Student: The target is a bacterial rubrerythrin diiron-binding domain-containing protein.

Target sequence: MSEHKEDLEALQTALQMEQDGREFYQKAAARVHNPLAKRTLNWLADWELEHIALIKKFYTSLKEADHWGDVREAIKDEPSPKQEVKTIFKEAQEQIDELVKPDDEALEAYKTARDFENKAVQFYQERLNKVTDPDGKVFYQFMLEQEQEHYEILDNSYRYLENPELWHSEEEGWMFDGG

Starting minibinder: MSESEEFQEKLLKAYEEEGEEKALELLKEKKESDPEAAGDAVYRFARRPPDHPEIARALLEEL

The predicted pose of the binder on its target:
Amino acid sequence: MSEHKEDLEALQTALQMEQDGREFYQKAAARVHNPLAKRTLNWLADWELEHIALIKKFYTSLKEADHWGDVREAIKDEPSPKQEVKTIFKEAQEQIDELVKPDDEALEAYKTARDFENKAVQFYQERLNKVTDPDGKVFYQFMLEQEQEHYEILDNSYRYLENPELWHSEEEGWMFDGG
Amino acid sequence: MSESEEFQEKLLKAYEEEGEEKALELLKEKKESDPEAAGDAVYRFARRPPDHPEIARALLEEL
């Protein structure tokens, strides 16, 4: 009972973070001019939508049925953000000069987003450190890894937009490297 | 077909044929009888790769 109360409170906090993040990404995508930045920010907004739905699913299970359910089964086929970004941006390689145009709005958006994704990482890490329910551990570990990957994607996006010549070097592989 | 997959199809049909308010009504009823299936059905619209994410956007507040 007390651990589920803490998880219900944690999921409400997580839900608010994801909703705020999704709203930020959508508004930022509307403001930025760089086409790759617009695509990246809209793509992150879609990931936040998926996170919101997942959080609400487990909040309902905990609130109404007093258990997490089988978290591992629910997420078993989810691709990672880094795997998906590699697929989505594969075509960008052929048009890179058009896609990495200077854009101060995009640089500012990436900086702000890195900060709140890092706060989400810290939040899920703290919950993971405290939770004892095995399904809760699976959930918080999954979210932690997702938000770590969001941070990495944003950090790489910032670096390439700030310094476009990195796109044509061997370091471009690590931005989109999924294997 | 699982219970959540069957309910997801019912939500999709209701949303497309009768609109958002009917889909929300069905979701409210399902949440009371089988909250796990209700949550999973809405999640199935939003998960990656997405399957009708516009429906997830419409229904998330009720979930």

All structures and binding effects here are computed estimates that would take experiments to confirm.

Binder E61, on helix 4, only grazes the target's K56. Is E61->Q a predicted gain, loss or no change?

Tutor: Essentially no change, so the parent sequence stays. Glutamine grazes K56 too, suggesting that the charge matters little here.

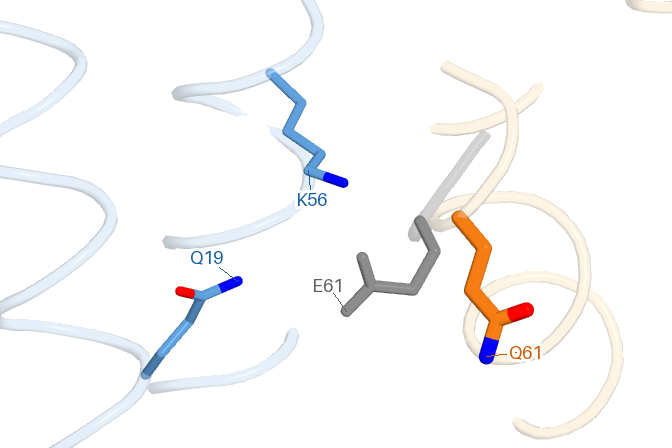
E61->Q beside target Q19 and K56, with the old side chain gray, the new one orange and target residues blue. Only one of the repeated predictions is pictured each time, with dashes for its possible hydrogen bonds; the description keeps to bonds found in a majority of the models.

Student: Binder E36, on helix 3, brushes the target's K57, S61, H67 and G69. How does E36->I compare with the parent sequence in predicted affinity?

Tutor: It falls short. Isoleucine rests against target E64, but binder Y43 loses its hydrogen bond to target E50, and binder R57 leaves target L49. Those losses may outweigh the new contact.

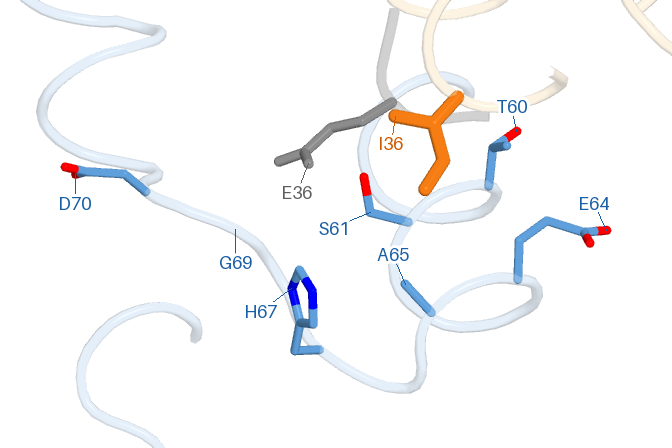
E36->I among target T60, S61, E64 and H67.

Student: Binder G39, on helix 3, hardly reaches the target's K57. Your verdict on G39->I: help, hindrance or neither?

Tutor: A predicted hindrance. Isoleucine meets target K57 and T60, while binder P35 loses target E64 and binder Y43 loses target E50. The bulky, branched side chain may nudge the helix aside.

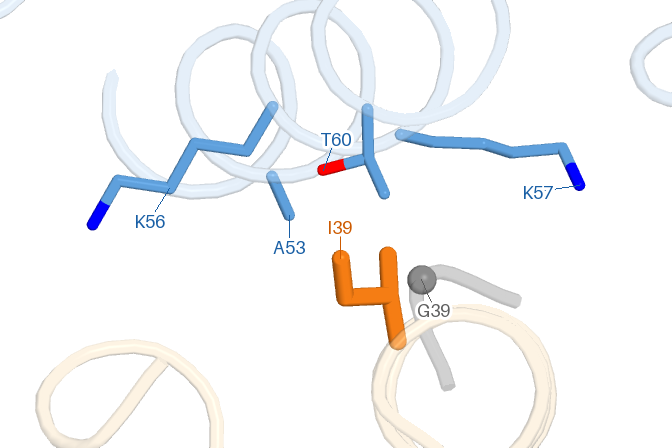
G39->I near target K56, K57 and T60.

Student: Binder Y43, on helix 3, hydrogen-bonds to the target's E50 and E78 and lies against A53, L54 and K57. Gain, loss or no change from Y43->F?

Tutor: A large predicted loss. Without the hydroxyl both hydrogen bonds go, and of those partners only L54 remains. In this parent sequence, the hydroxyl may hold the ring in place.

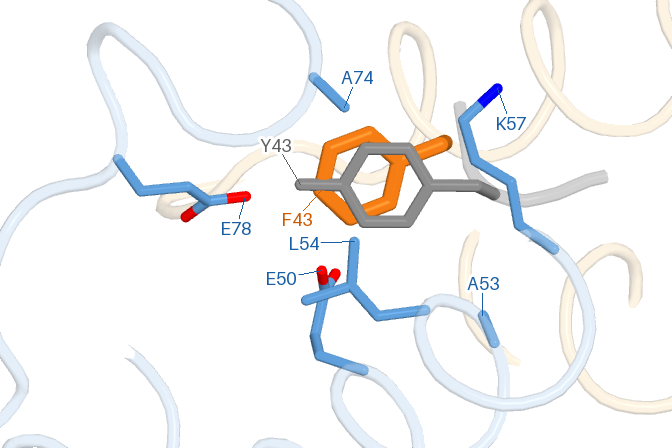
Y43->F amid target E50, A53, L54, K57 and E78.

Student: Binder P35, on helix 3, rests against the target's E64. How does P35->R compare?

Tutor: It is predicted to fall far short, with no reliable binding pose. Arginine might seem a good partner for glutamate, but proline's compact, rigid ring may matter more.

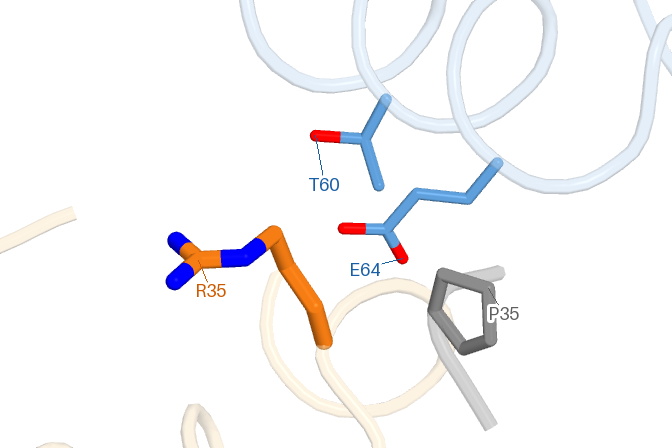
P35->R near target T60 and E64.

Student: The binder's loop residue R48 lies against the target's W47, E50 and P79 and forms a salt bridge with E84. What is your verdict on R48->K together with P35->N?

Tutor: A severe predicted hindrance: the binder cannot be placed with confidence. Lysine keeps the charge but lacks arginine's flat guanidinium group, and proline is lost again. Either mutation could be responsible.

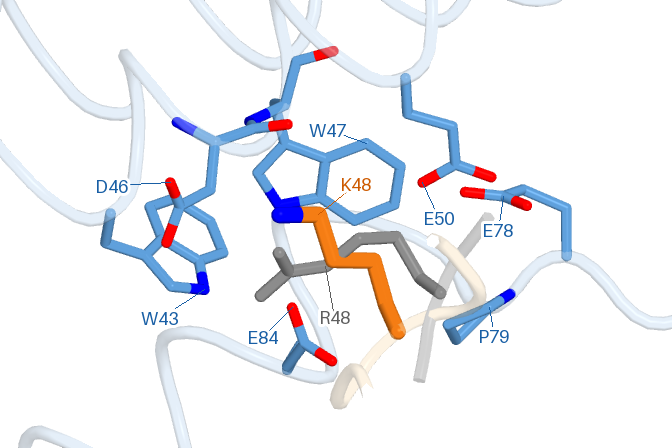
R48->K near target W47, E50, P79 and E84.

Student: L63, at the binder's tail, touches the target's K56. Gain, loss or no change from L63->K?

Tutor: No real change is predicted, and the parent sequence stays. Lysine finds no lasting partner, so the leucine contact seems dispensable.

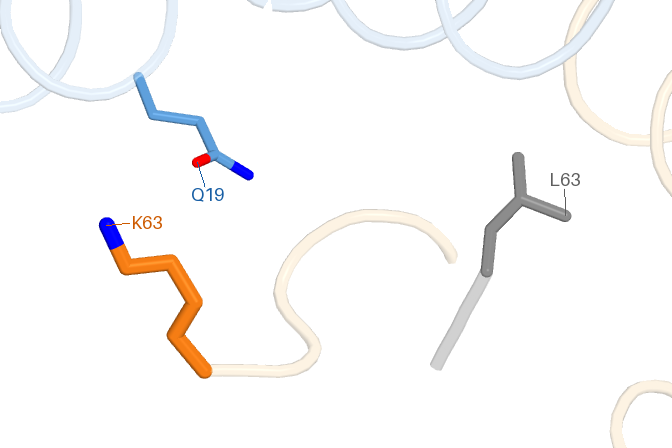
L63->K near target Q19, with the old binder overlaid on the new pose.

Student: Binder D40, on helix 3, forms a salt bridge with the target's K57. Binder L60, on helix 4, nestles against target I52, A53 and K56, with a backbone hydrogen bond to K56. How does D40->L with L60->E compare?

Tutor: It is predicted to fall far below the parent sequence, with no trustworthy pose. The pair removes a salt bridge and puts a charge against a hydrophobic patch. Both are plausible costs, and this mutant cannot separate them.

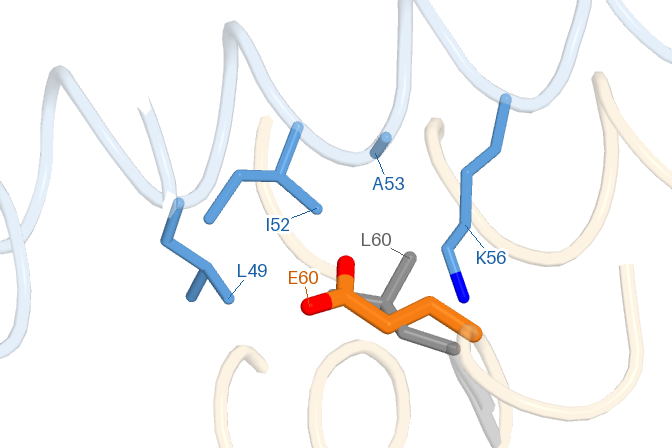
L60->E near target L49, I52, A53 and K56, with the mutant overlaid on the earlier pose.

Student: At that same patch, is L60->V alone a help, a hindrance or neither?

Tutor: A predicted help, and it becomes the parent sequence. Valine keeps target I52, A53 and the backbone bond to K56, and adds L49. The shorter side chain may seat helix 4 more snugly. Elsewhere, binder E61 gains a salt bridge with target R22, while binder Y43 loses its hydrogen bond to target E50.

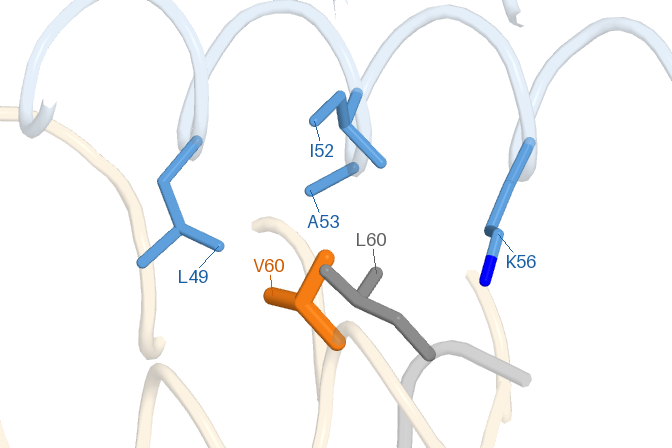
L60->V against target L49, I52, A53 and K56.

Student: Binder D40 still pairs with the target's K57. Gain, loss or no change from D40->E?

Tutor: No appreciable predicted change, so aspartate stays. Glutamate keeps the salt bridge and also leans on K57. Either acid seems to serve, probably because lysine is flexible.

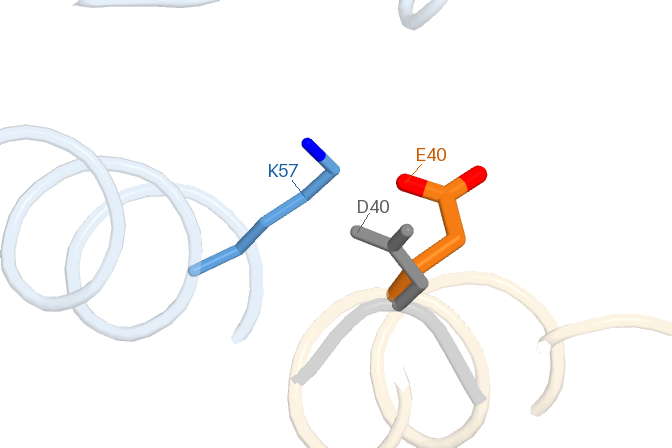
D40->E beside target K57.

Student: In the V60 parent sequence, binder E36 hydrogen-bonds to the target's S61. How does E36->I compare here?

Tutor: It is predicted to outperform the parent sequence and is carried forward. Isoleucine trades the hydrogen bond for packing against target S61 and E64, this time with no losses elsewhere. Valine at binder position 60 is the only sequence difference from the earlier attempt, so its slightly altered fit may let isoleucine settle in.

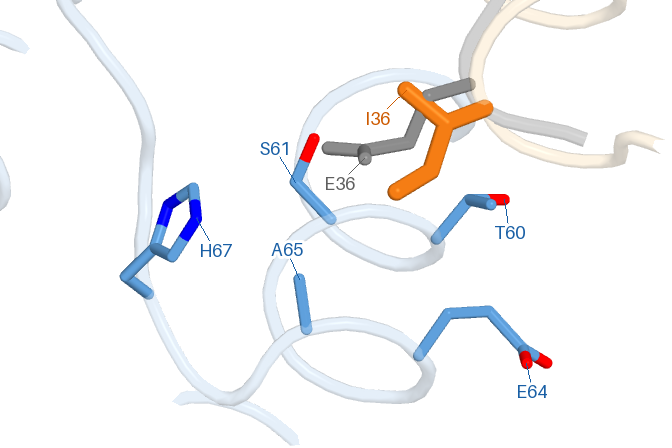
E36->I among target T60, S61, E64 and H67.

Student: Binder G39 still only skims the target's K57, and binder R44, also on helix 3, has no stable contact. Your verdict on G39->A with R44->E?

Tutor: A predicted help, and both are kept. Alanine touches target T60, while E44 has no stable contact either. Binder R47 gains a salt bridge with target E78 and a hydrogen bond to the backbone of target A74. Alanine favors helices and may fit where isoleucine was too big, but neither mutation can be credited alone.

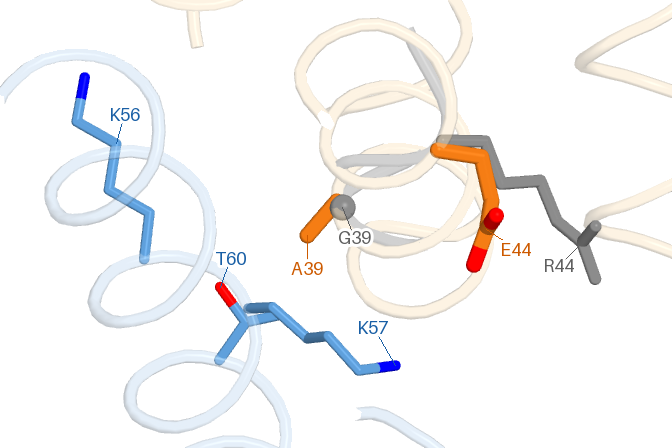
G39->A and R44->E, with target K56, K57 and T60.

Student: Binder Y43 now lies against the target's A53, L54 and K57 and hydrogen-bonds to E78, while binder E61 pairs with target R22. Gain, loss or no change from Y43->F with E61->L?

Tutor: About no change is predicted, so neither is kept. Phenylalanine loses the hydrogen bond but retains the packing and adds target E50. Leucine swaps the salt bridge for contact with target R22 and L49. Unlike before, the ring stays seated without its hydroxyl. The intervening mutations may support it, or leucine may compensate.

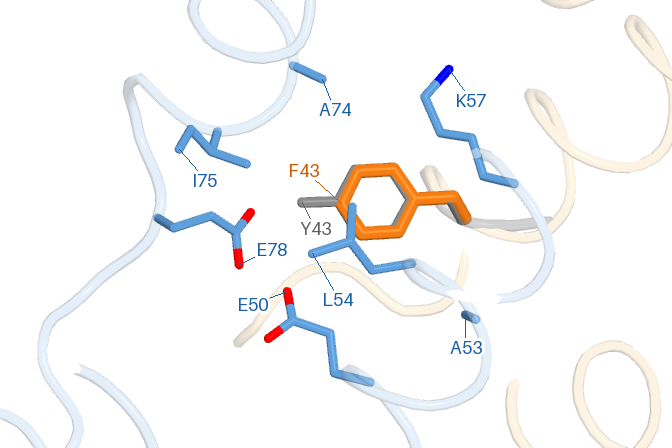
Y43->F amid target E50, A53, L54, K57 and E78.

Student: Binder K28, on helix 2, has no persistent contact with the target. How does K28->E compare?

Tutor: It closely matches the parent sequence in predicted affinity and is not kept. Glutamate finds no partner either, which probably explains why reversing the charge matters so little.

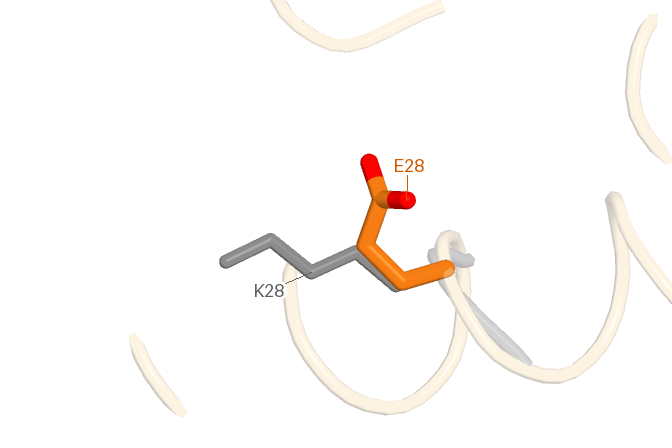
K28->E, with no target residue near enough to draw.

Student: The binder's loop residue R47 bonds to the target's E78 and the backbone of A74. Is R47->I a help, a hindrance or neither?

Tutor: A major predicted hindrance, leaving no dependable pose. Isoleucine's side chain can form neither a salt bridge nor a hydrogen bond, so the loop probably loses an anchor.

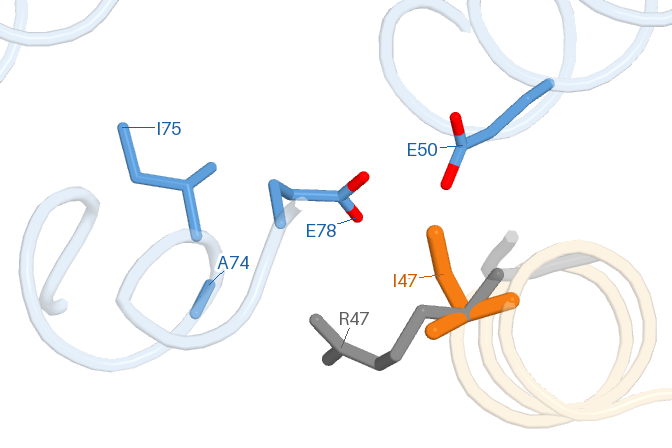
R47->I near target A74, I75 and E78, with the mutant overlaid on the earlier pose.

Student: Binder A46, on helix 3, lightly touches the target's E50 and A53. Gain, loss or no change from A46->M?

Tutor: A predicted loss. Methionine reaches target L49, E50 and A53, but binder R48 loses a backbone hydrogen bond with target E50. The extra bulk may crowd the neighboring loop.

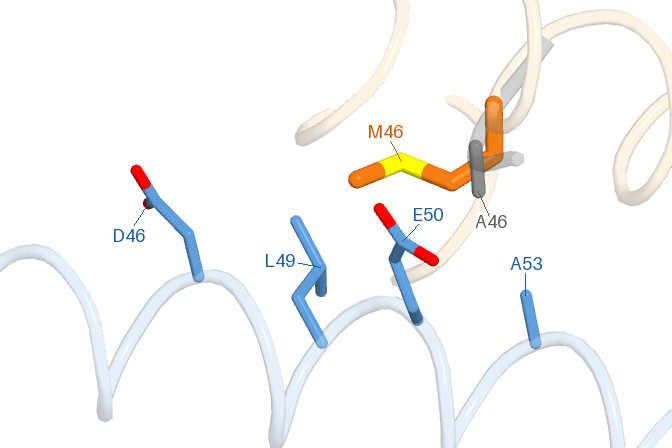
A46->M near target D46, L49, E50 and A53.

Student: Which design comes out best, and what does this target want?

Tutor: The one carrying L60->V, E36->I, G39->A and R44->E. It is predicted to bind far better than the start, with a confidently modelled interface.

Final sequence: MSESEEFQEKLLKAYEEEGEEKALELLKEKKESDPIAAADAVYEFARRPPDHPEIARALVEEL

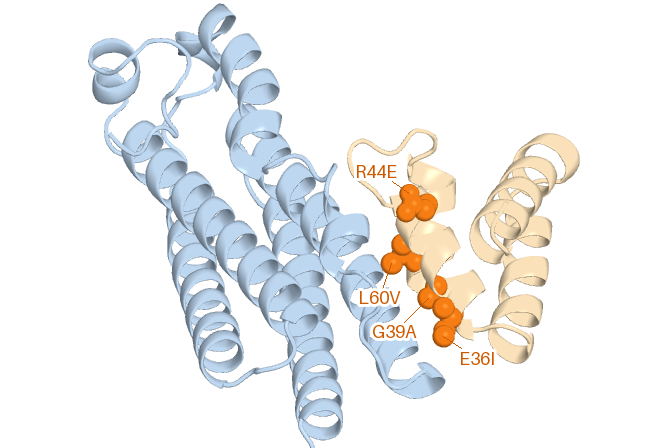
The final complex, with the target pale blue, the binder pale orange and the changed side chains as orange spheres.

Tutor: The predictions favor a compact hydrophobic residue at binder position 60, valine over leucine, against target L49, I52 and A53. On helix 3, they favor proline at 35 and, once V60 is present, isoleucine at 36, both facing target E64. Position 40 takes either acid opposite target K57. Position 43 suits an aromatic ring over target A53 and L54, with tyrosine safer because it also bonds to E78.

In the binder's loop, they favor R47 toward target A74 and E78. R48, toward target W47 and E84, looks worth keeping too, though it is never changed alone. Binder positions 28, 61 and 63 appear tolerant.

The predictions argue against replacing P35, making position 47 hydrophobic, and probably putting a charge at 60. Binder positions 39 and 46 are best kept small, as bulky side chains there add contacts of their own but cost others nearby.